# A minibinder on the loops and strands of a VOC domain protein

The binder covers a largely hydrophobic patch, formed by strands and neighbouring loops and edged with acidic residues, on a VOC domain-containing protein from the Terrabacteria group. All structures and binding outcomes here are computed predictions rather than measurements.

Target sequence: MTSNHITSLHIRSVPVLDQDEALDFYTSHLGFEVRDDIDLGFMRWLTVGVPGQDTSLLLELVGGPQHDEATAAQVRELVTKGALGGLFLQSSDVHATYAALVDAGVEVTQEPVQQPYGTDFGIRDPFGNHIRIAQPNGASPQEVQEQYDSADA

Starting binder: GWSRKRLIRYGKQFLRAVRKAAKDPLFDKEVIKEFEEQLERLLEKLESGELSQEEIDELWREFYRIYYSFIFYIQDTRRRQKKKKKKKKQ

In silico complex, binder last:
Amino acid sequence: MTSNHITSLHIRSVPVLDQDEALDFYTSHLGFEVRDDIDLGFMRWLTVGVPGQDTSLLLELVGGPQHDEATAAQVRELVTKGALGGLFLQSSDVHATYAALVDAGVEVTQEPVQQPYGTDFGIRDPFGNHIRIAQPNGASPQEVQEQYDSADA
Amino acid sequence: GWSRKRLIRYGKQFLRAVRKAAKDPLFDKEVIKEFEEQLERLLEKLESGELSQEEIDELWREFYRIYYSFIFYIQDTRRRQKKKKKKKKQ
Repeated sequence: MTSNHITSLHIRSVPVLDQDEALDFYTSHLGFEVRDDIDLGFMRWLTVGVPGQDTSLLLELVGGPQHDEATAAQVRELVTKGALGGLFLQSSDVHATYAALVDAGVEVTQEPVQQPYGTDFGIRDPFGNHIRIAQPNGASPQEVQEQYDSADA
Repeated sequence: GWSRKRLIRYGKQFLRAVRKAAKDPLFDKEVIKEFEEQLERLLEKLESGELSQEEIDELWREFYRIYYSFIFYIQDTRRRQKKKKKKKKQ
């Protein structure tokens, strides 16, 4: 029996600068589905998720109730710079995903590169958040370490 | 500290949204009424006189409790509705 009692990562927030633009990006370009879209008056509770997965992203407009105007301005600047934490996603076909995102005009930060753990590439969402997308190759951590050790030799 | 003025504005905006939810037949009117009353009491405290920054900060924490409780209620209600639809299709 697990002693920690935590059972899942339920919701992770992603700071966005425009919720309609965010919704379009995550659903149309990354294949997420809408989970909640609730107008609370002071804010819009907007969540999306990968079909078949329980975890949701809260597409959270910067400047919500926890931030005064000065703090909101600072967070907005950090998002634009790509200075906040990123998302790590997986794809069943990383090259097809990459090609579709390029065709859509999405900002690419790194073209697909083969790594010991799989092939990955980097993009930014429309606001500046970094997203890494990978197709794992099924290698064990030991096999990955062995590849790194061989490359250094 | 947290802003009294902002909390009054957000509280009023939220109260309007909760009152709109009372018109939706999916939601239990008595539960929505409880949320309305919590927000009305919060606003009354905010508008009633002089408050220390500590008291304002506590009212912000109360606002967050109401806000998260309302989200949880909406989610739970929608989950129960999905179960009802699943049973009908079986």

The binder's first and third helices face the target. Binder Y67 lies against target L40, F42, M43 and W45, while binder Y10, F14 and F63 gather around target F42. At one end, binder W2 and R6 meet the target's P65–D68 loop; at the other, binder I74 and Q75 reach target I38 and D36.

Every change is in the binder. Each variant is made from and compared with the parent sequence, meaning the best design so far.

## 1. Y67W

Y67W leaves predicted binding about the same. The larger ring on helix 3 keeps target L40, F42 and M43 but trades W45 for P65, suggesting room for a different aromatic side chain. The change is not kept.

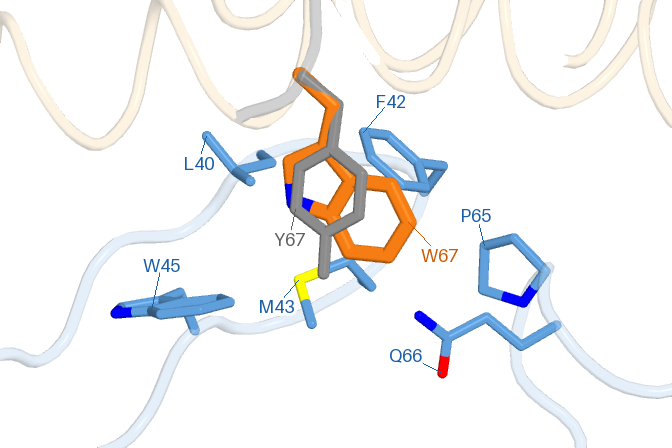
Y67W with target L40, F42, M43, W45, P65 and Q66, showing the old side chain in gray, the new in orange and target residues in blue. Here and below, any dashes link polar atoms that lie close in one sampled model; some don't hold up in repeat predictions, and the text doesn't count them.

## 2. R6M, F14W, Y67T, I74V

Together, R6M, F14W, Y67T and I74V give a far poorer predicted binder. No reliable bound arrangement emerges, so explanations are tentative. Methionine cannot make arginine's hydrogen bonds to the target backbone at P65 and H67, threonine probably leaves much of the hydrophobic patch uncovered, and tryptophan may crowd target F42.

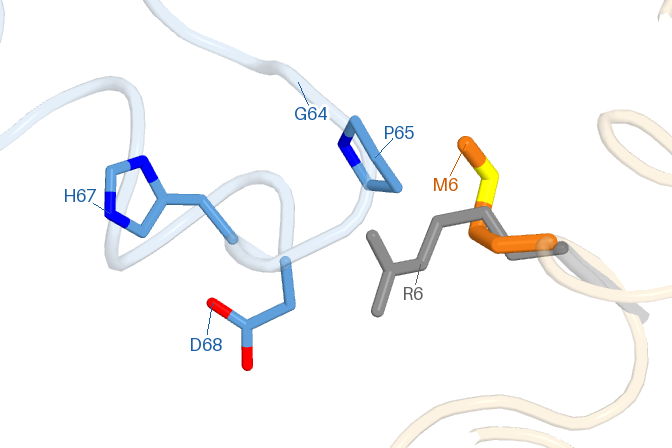
R6M, overlaid on the parent's pose, with target G64, P65, H67 and D68.

## 3. W2F

W2F makes no appreciable difference in silico. In the binder's N-terminal loop, tryptophan rests against target Q66, whereas phenylalanine finds no lasting partner. That contact therefore seems to contribute little, and the parent sequence stays.

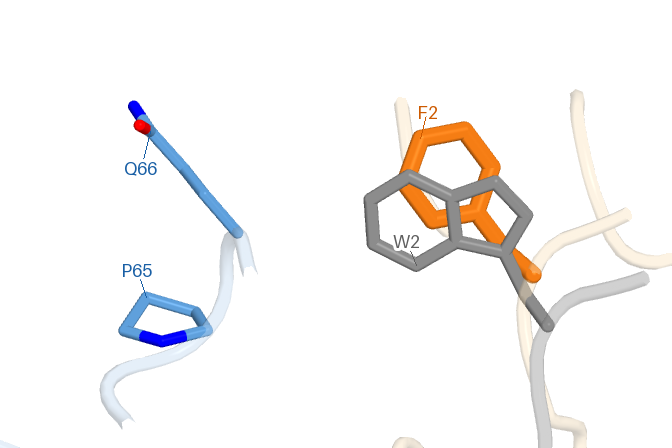
W2F beside target P65 and Q66.

## 4. F14M, A17K, F63E, I71V

Predicted binding is weaker with F14M, A17K, F63E and I71V. Binder K17 gains a salt bridge to target D39, but M14 loses target L40 and E63 leaves target F42. Valine preserves isoleucine's contacts with target L40 and W45. The new charge pair plausibly cannot repay the lost aromatic packing.

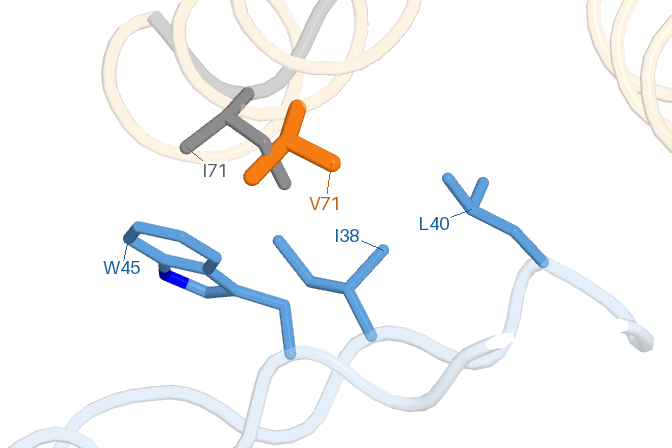
I71V with target I38, L40 and W45.

## 5. Y10D, R19K, I56V, Y67F

The variant carrying Y10D, R19K, I56V and Y67F roughly matches the parent sequence in silico and is set aside. Binder positions 19 and 56 have no persistent target contact. Binder D10 keeps target F42 but loses P65, while F67 retains tyrosine's hydrophobic partners, suggesting that the hydroxyl is dispensable here.

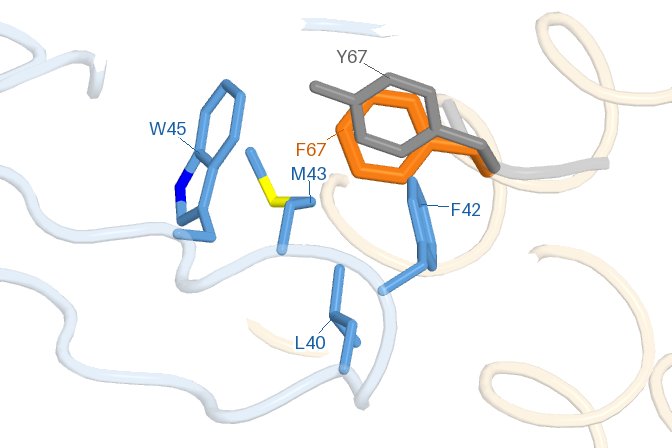
Y67F among target L40, F42, M43 and W45.

## 6. R6D, F14Y, F70I, I71Y

R6D, F14Y, F70I and I71Y are expected to reduce affinity greatly. The binder cannot be placed with confidence. Aspartate may be repelled by target D68, which arginine previously touched, and the other changes all reshape side chains that meet target L40. Their separate effects are unknown.

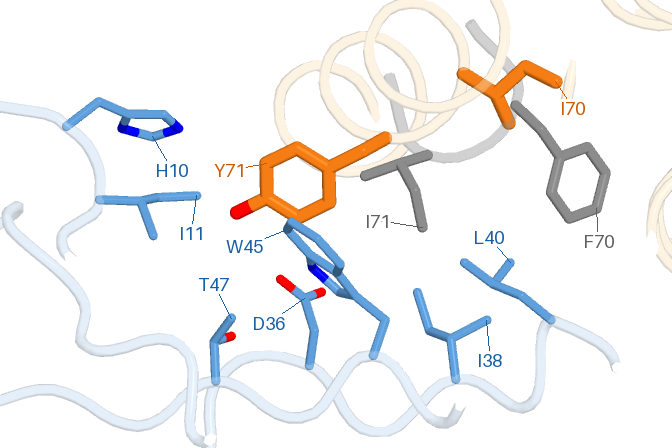
I71Y and F70I with target residues including I11, I38, L40 and W45.

## 7. Y10W

Y10W yields a better predicted binder and becomes the parent sequence. On helix 1, tryptophan keeps tyrosine's contacts with target F42 and P65 and adds G64. Its broader ring probably bridges the two target loops more fully.

Nearby contacts adjust too: binder W2 moves from target Q66 to H67 and D68, and binder R6 now hydrogen-bonds to the target backbone at G63 instead of P65 and H67.

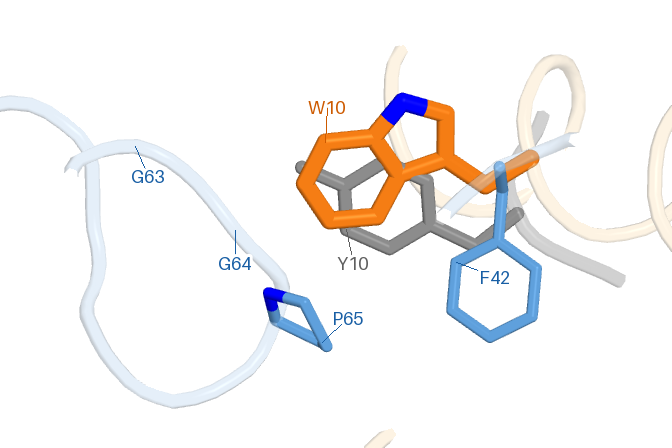
Y10W with target F42, G63, G64 and P65.

## 8. W2F, Q13K, Y64M, I71V

With W2F, Q13K, Y64M and I71V, the variant outperforms the parent sequence in silico, and all four changes carry forward. Binder F2 keeps target H67 and D68 but releases P65, while K13 touches target G41 as well as F42. Binder M64 still lies against target P65, without tyrosine's hydrogen bond, and V71 retains target L40 and W45.

Elsewhere, binder R6 gains a salt bridge to target E69, the binder's G1 backbone hydrogen-bonds to target D68, and binder W60 exchanges packing against target P65 for a hydrogen bond to its backbone. Smaller side chains may let these polar groups settle, but no single change can take the credit.

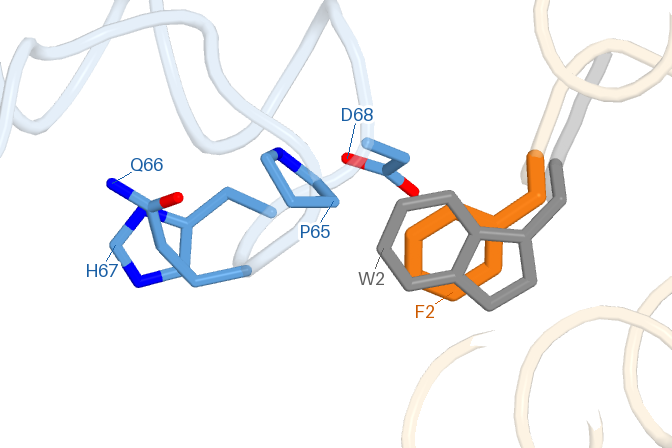
W2F beside target P65, Q66, H67 and D68.

## 9. K13L

K13L has little effect on predicted affinity and is not adopted. Leucine on helix 1 touches target G41 and F42 just as lysine does, suggesting that this contact needs no positive charge.

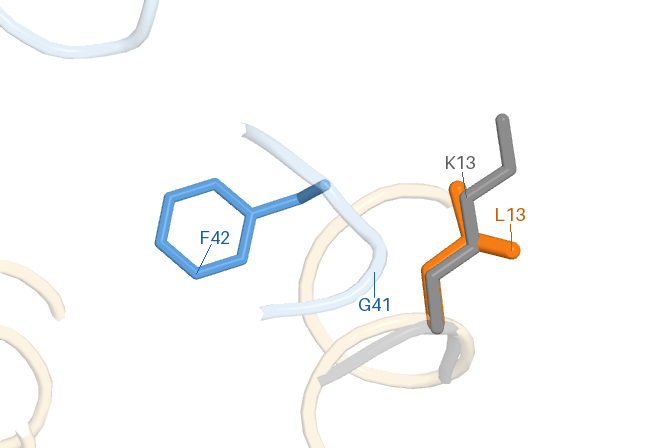
K13L with target G41 and F42.

## 10. G1N

Computed binding holds steady with G1N. The binder's first residue hydrogen-bonds to target D68 through its backbone, which presumably explains why either residue serves. Glycine stays.

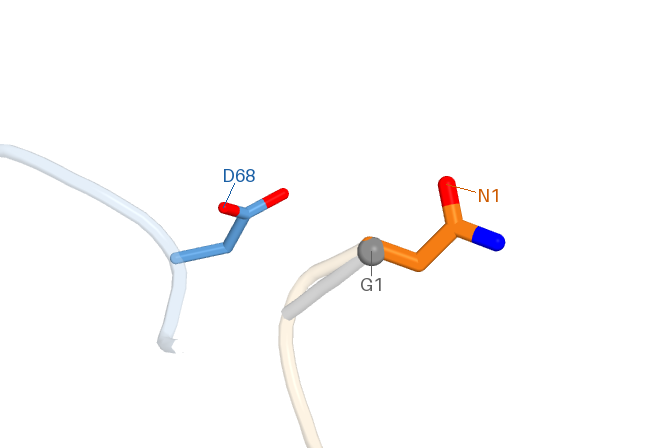
G1N beside target D68.

## 11. F14R, A17P, M64N, Y67Q

Combining F14R, A17P, M64N and Y67Q makes predicted binding far weaker. Without a dependable complex, the cause must be inferred. Charged or polar groups replace side chains covering the target's hydrophobic patch, including F42 and P65, and proline may distort helix 1 where alanine met target L40.

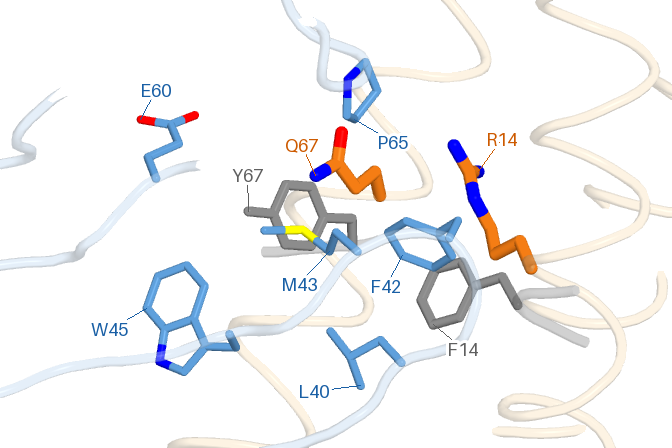
Y67Q and F14R with target L40, F42, M43, W45, E60 and P65.

## 12. F2Y, A17S, Y67E, Q75N

The F2Y, A17S, Y67E and Q75N variant underperforms severely in silico. Its position on the target is unresolved. Glutamate at 67 is a plausible cause, since burying a charge against hydrophobic residues is costly. The shorter asparagine might also miss glutamine's hydrogen bonds to target H10 and D36.

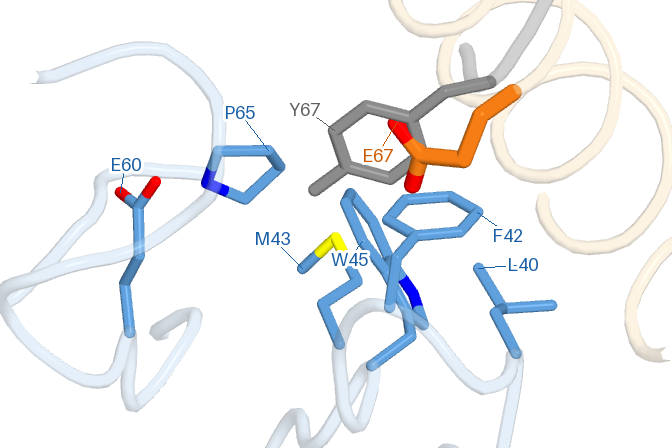
Y67E with target L40, F42, M43, W45, E60 and P65.

## 13. F14I

F14I alone is expected to reduce affinity sharply. Isoleucine still touches target F42, but the binder shifts: A17 moves from target L40 to F42, K13 leaves target G41, and G1 loses its hydrogen bond to target D68. Hydrophobicity appears insufficient at this helix 1 position, where a flat ring may seat the binder in a way that a branched side chain cannot.

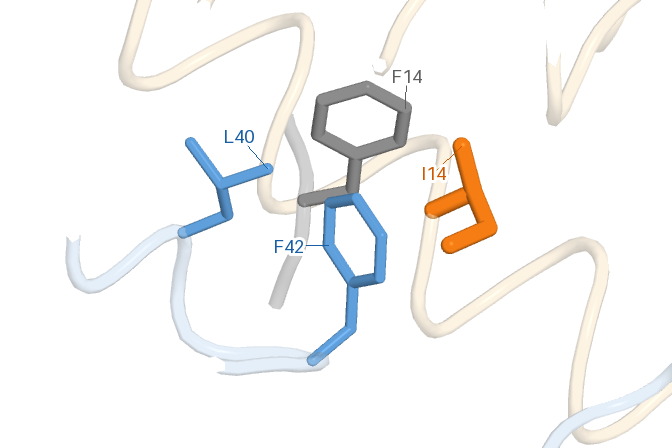
F14I with target L40 and F42.

## 14. Y68P, V71Q, I74A, R78S

Y68P, V71Q, I74A and R78S, all on helix 3, produce a poorer predicted binder. Binder Q71 still meets target L40 and W45, and A74 still meets target I38, but positions 68 and 78 lose their glancing contacts. Binder Y67 also loses target L40 and W45. Proline may disturb the helix, and a new salt bridge from binder R79 to target D36 apparently does not compensate.

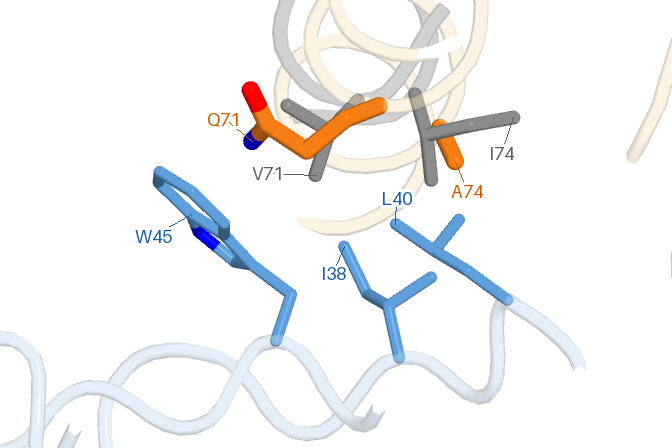
V71Q and I74A with target I38, L40 and W45.

## 15. R6K, Y67F, Y68W, F70L

Modelled binding weakens with R6K, Y67F, Y68W and F70L. Binder W68 sits more fully against target W45, but lysine only grazes target G63 and E69, where arginine made a hydrogen bond and a salt bridge. Binder L70 scarcely reaches target L40, and F67 loses target P65. These losses probably outweigh the added packing.

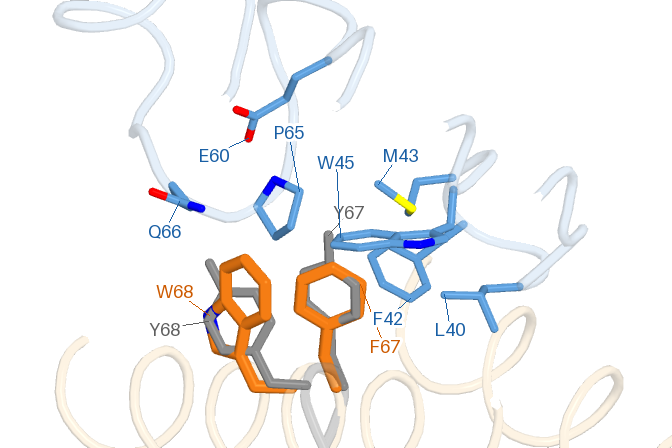
Y67F and Y68W with target residues including L40, F42, M43, W45 and P65.

## 16. G1M, F2I, F63L, I74K

G1M, F2I, F63L and I74K make a much poorer predicted binder. No trustworthy pose is available to explain why. The changes remove the rings that met target H67, D68 and F42 and put a charge where isoleucine touched target I38, any of which could contribute.

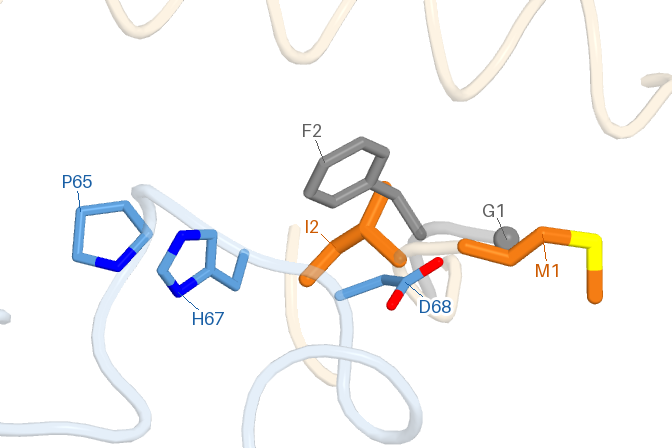
F2I and G1M, overlaid on the parent's pose, with target P65, H67 and D68.

## 17. F14T, F63Y, Y67M, V71K

Expected affinity falls steeply with F14T, F63Y, Y67M and V71K. The binder finds no convincing placement. Losing the rings at 14 and 67 probably undermines packing around target F42, while lysine would bring a charge against target L40 and W45.

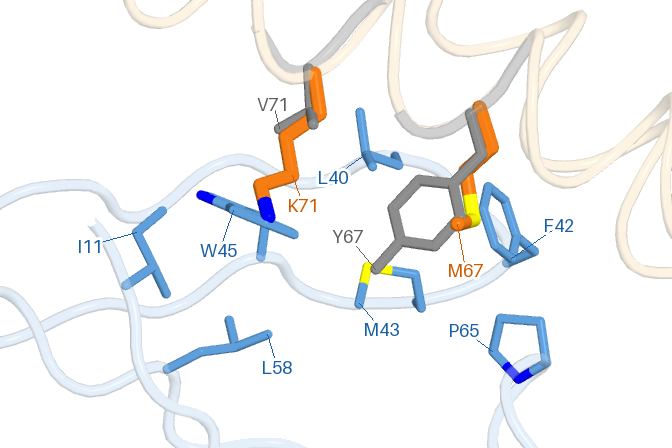
Y67M and V71K, overlaid on the parent's pose, with target residues including L40, F42, M43 and W45.

## What this target wants from a binder

The best design is variant 8, a far better predicted binder than the start, with a confidently modelled interface. It carries W2F, Y10W, Q13K, Y64M and I71V.

Final binder: GFSRKRLIRWGKKFLRAVRKAAKDPLFDKEVIKEFEEQLERLLEKLESGELSQEEIDELWREFMRIYYSFVFYIQDTRRRQKKKKKKKKQ

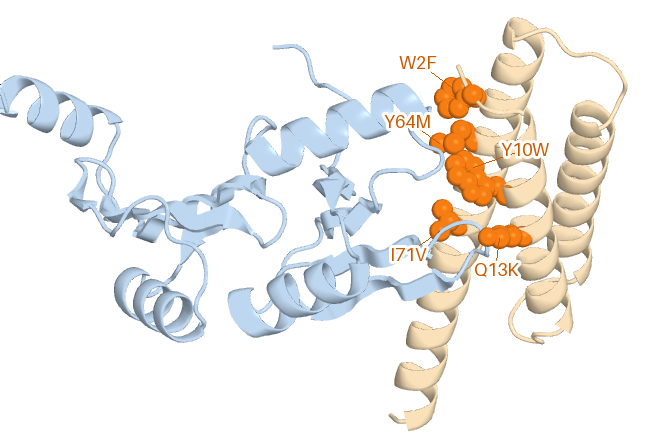
The final complex, with the target pale blue, the binder pale orange and side chains that differ from the start as orange spheres.

The predictions favor aromatic binder side chains around target F42. The clearest evidence is for tryptophan at 10, which also reaches target G64 and P65, and phenylalanine at 14. Position 67 appears to want a ring over target L40, F42, M43 and W45, with tyrosine, tryptophan and phenylalanine all tolerated in the starting background. Binder A17, F63, M64, F70, V71 and I74 complete the nonpolar face, although their individual contributions are not isolated.

At the edges, the favored design pairs binder R6 with target G63 and E69, and binder Q75 with target H10 and D36. Binder positions 1 and 13 seem more permissive.

The predictions argue against isoleucine at 14 and, less directly because the changes come in groups, against nonaromatic residues at 67, charges within the hydrophobic face and prolines in the contacting helices.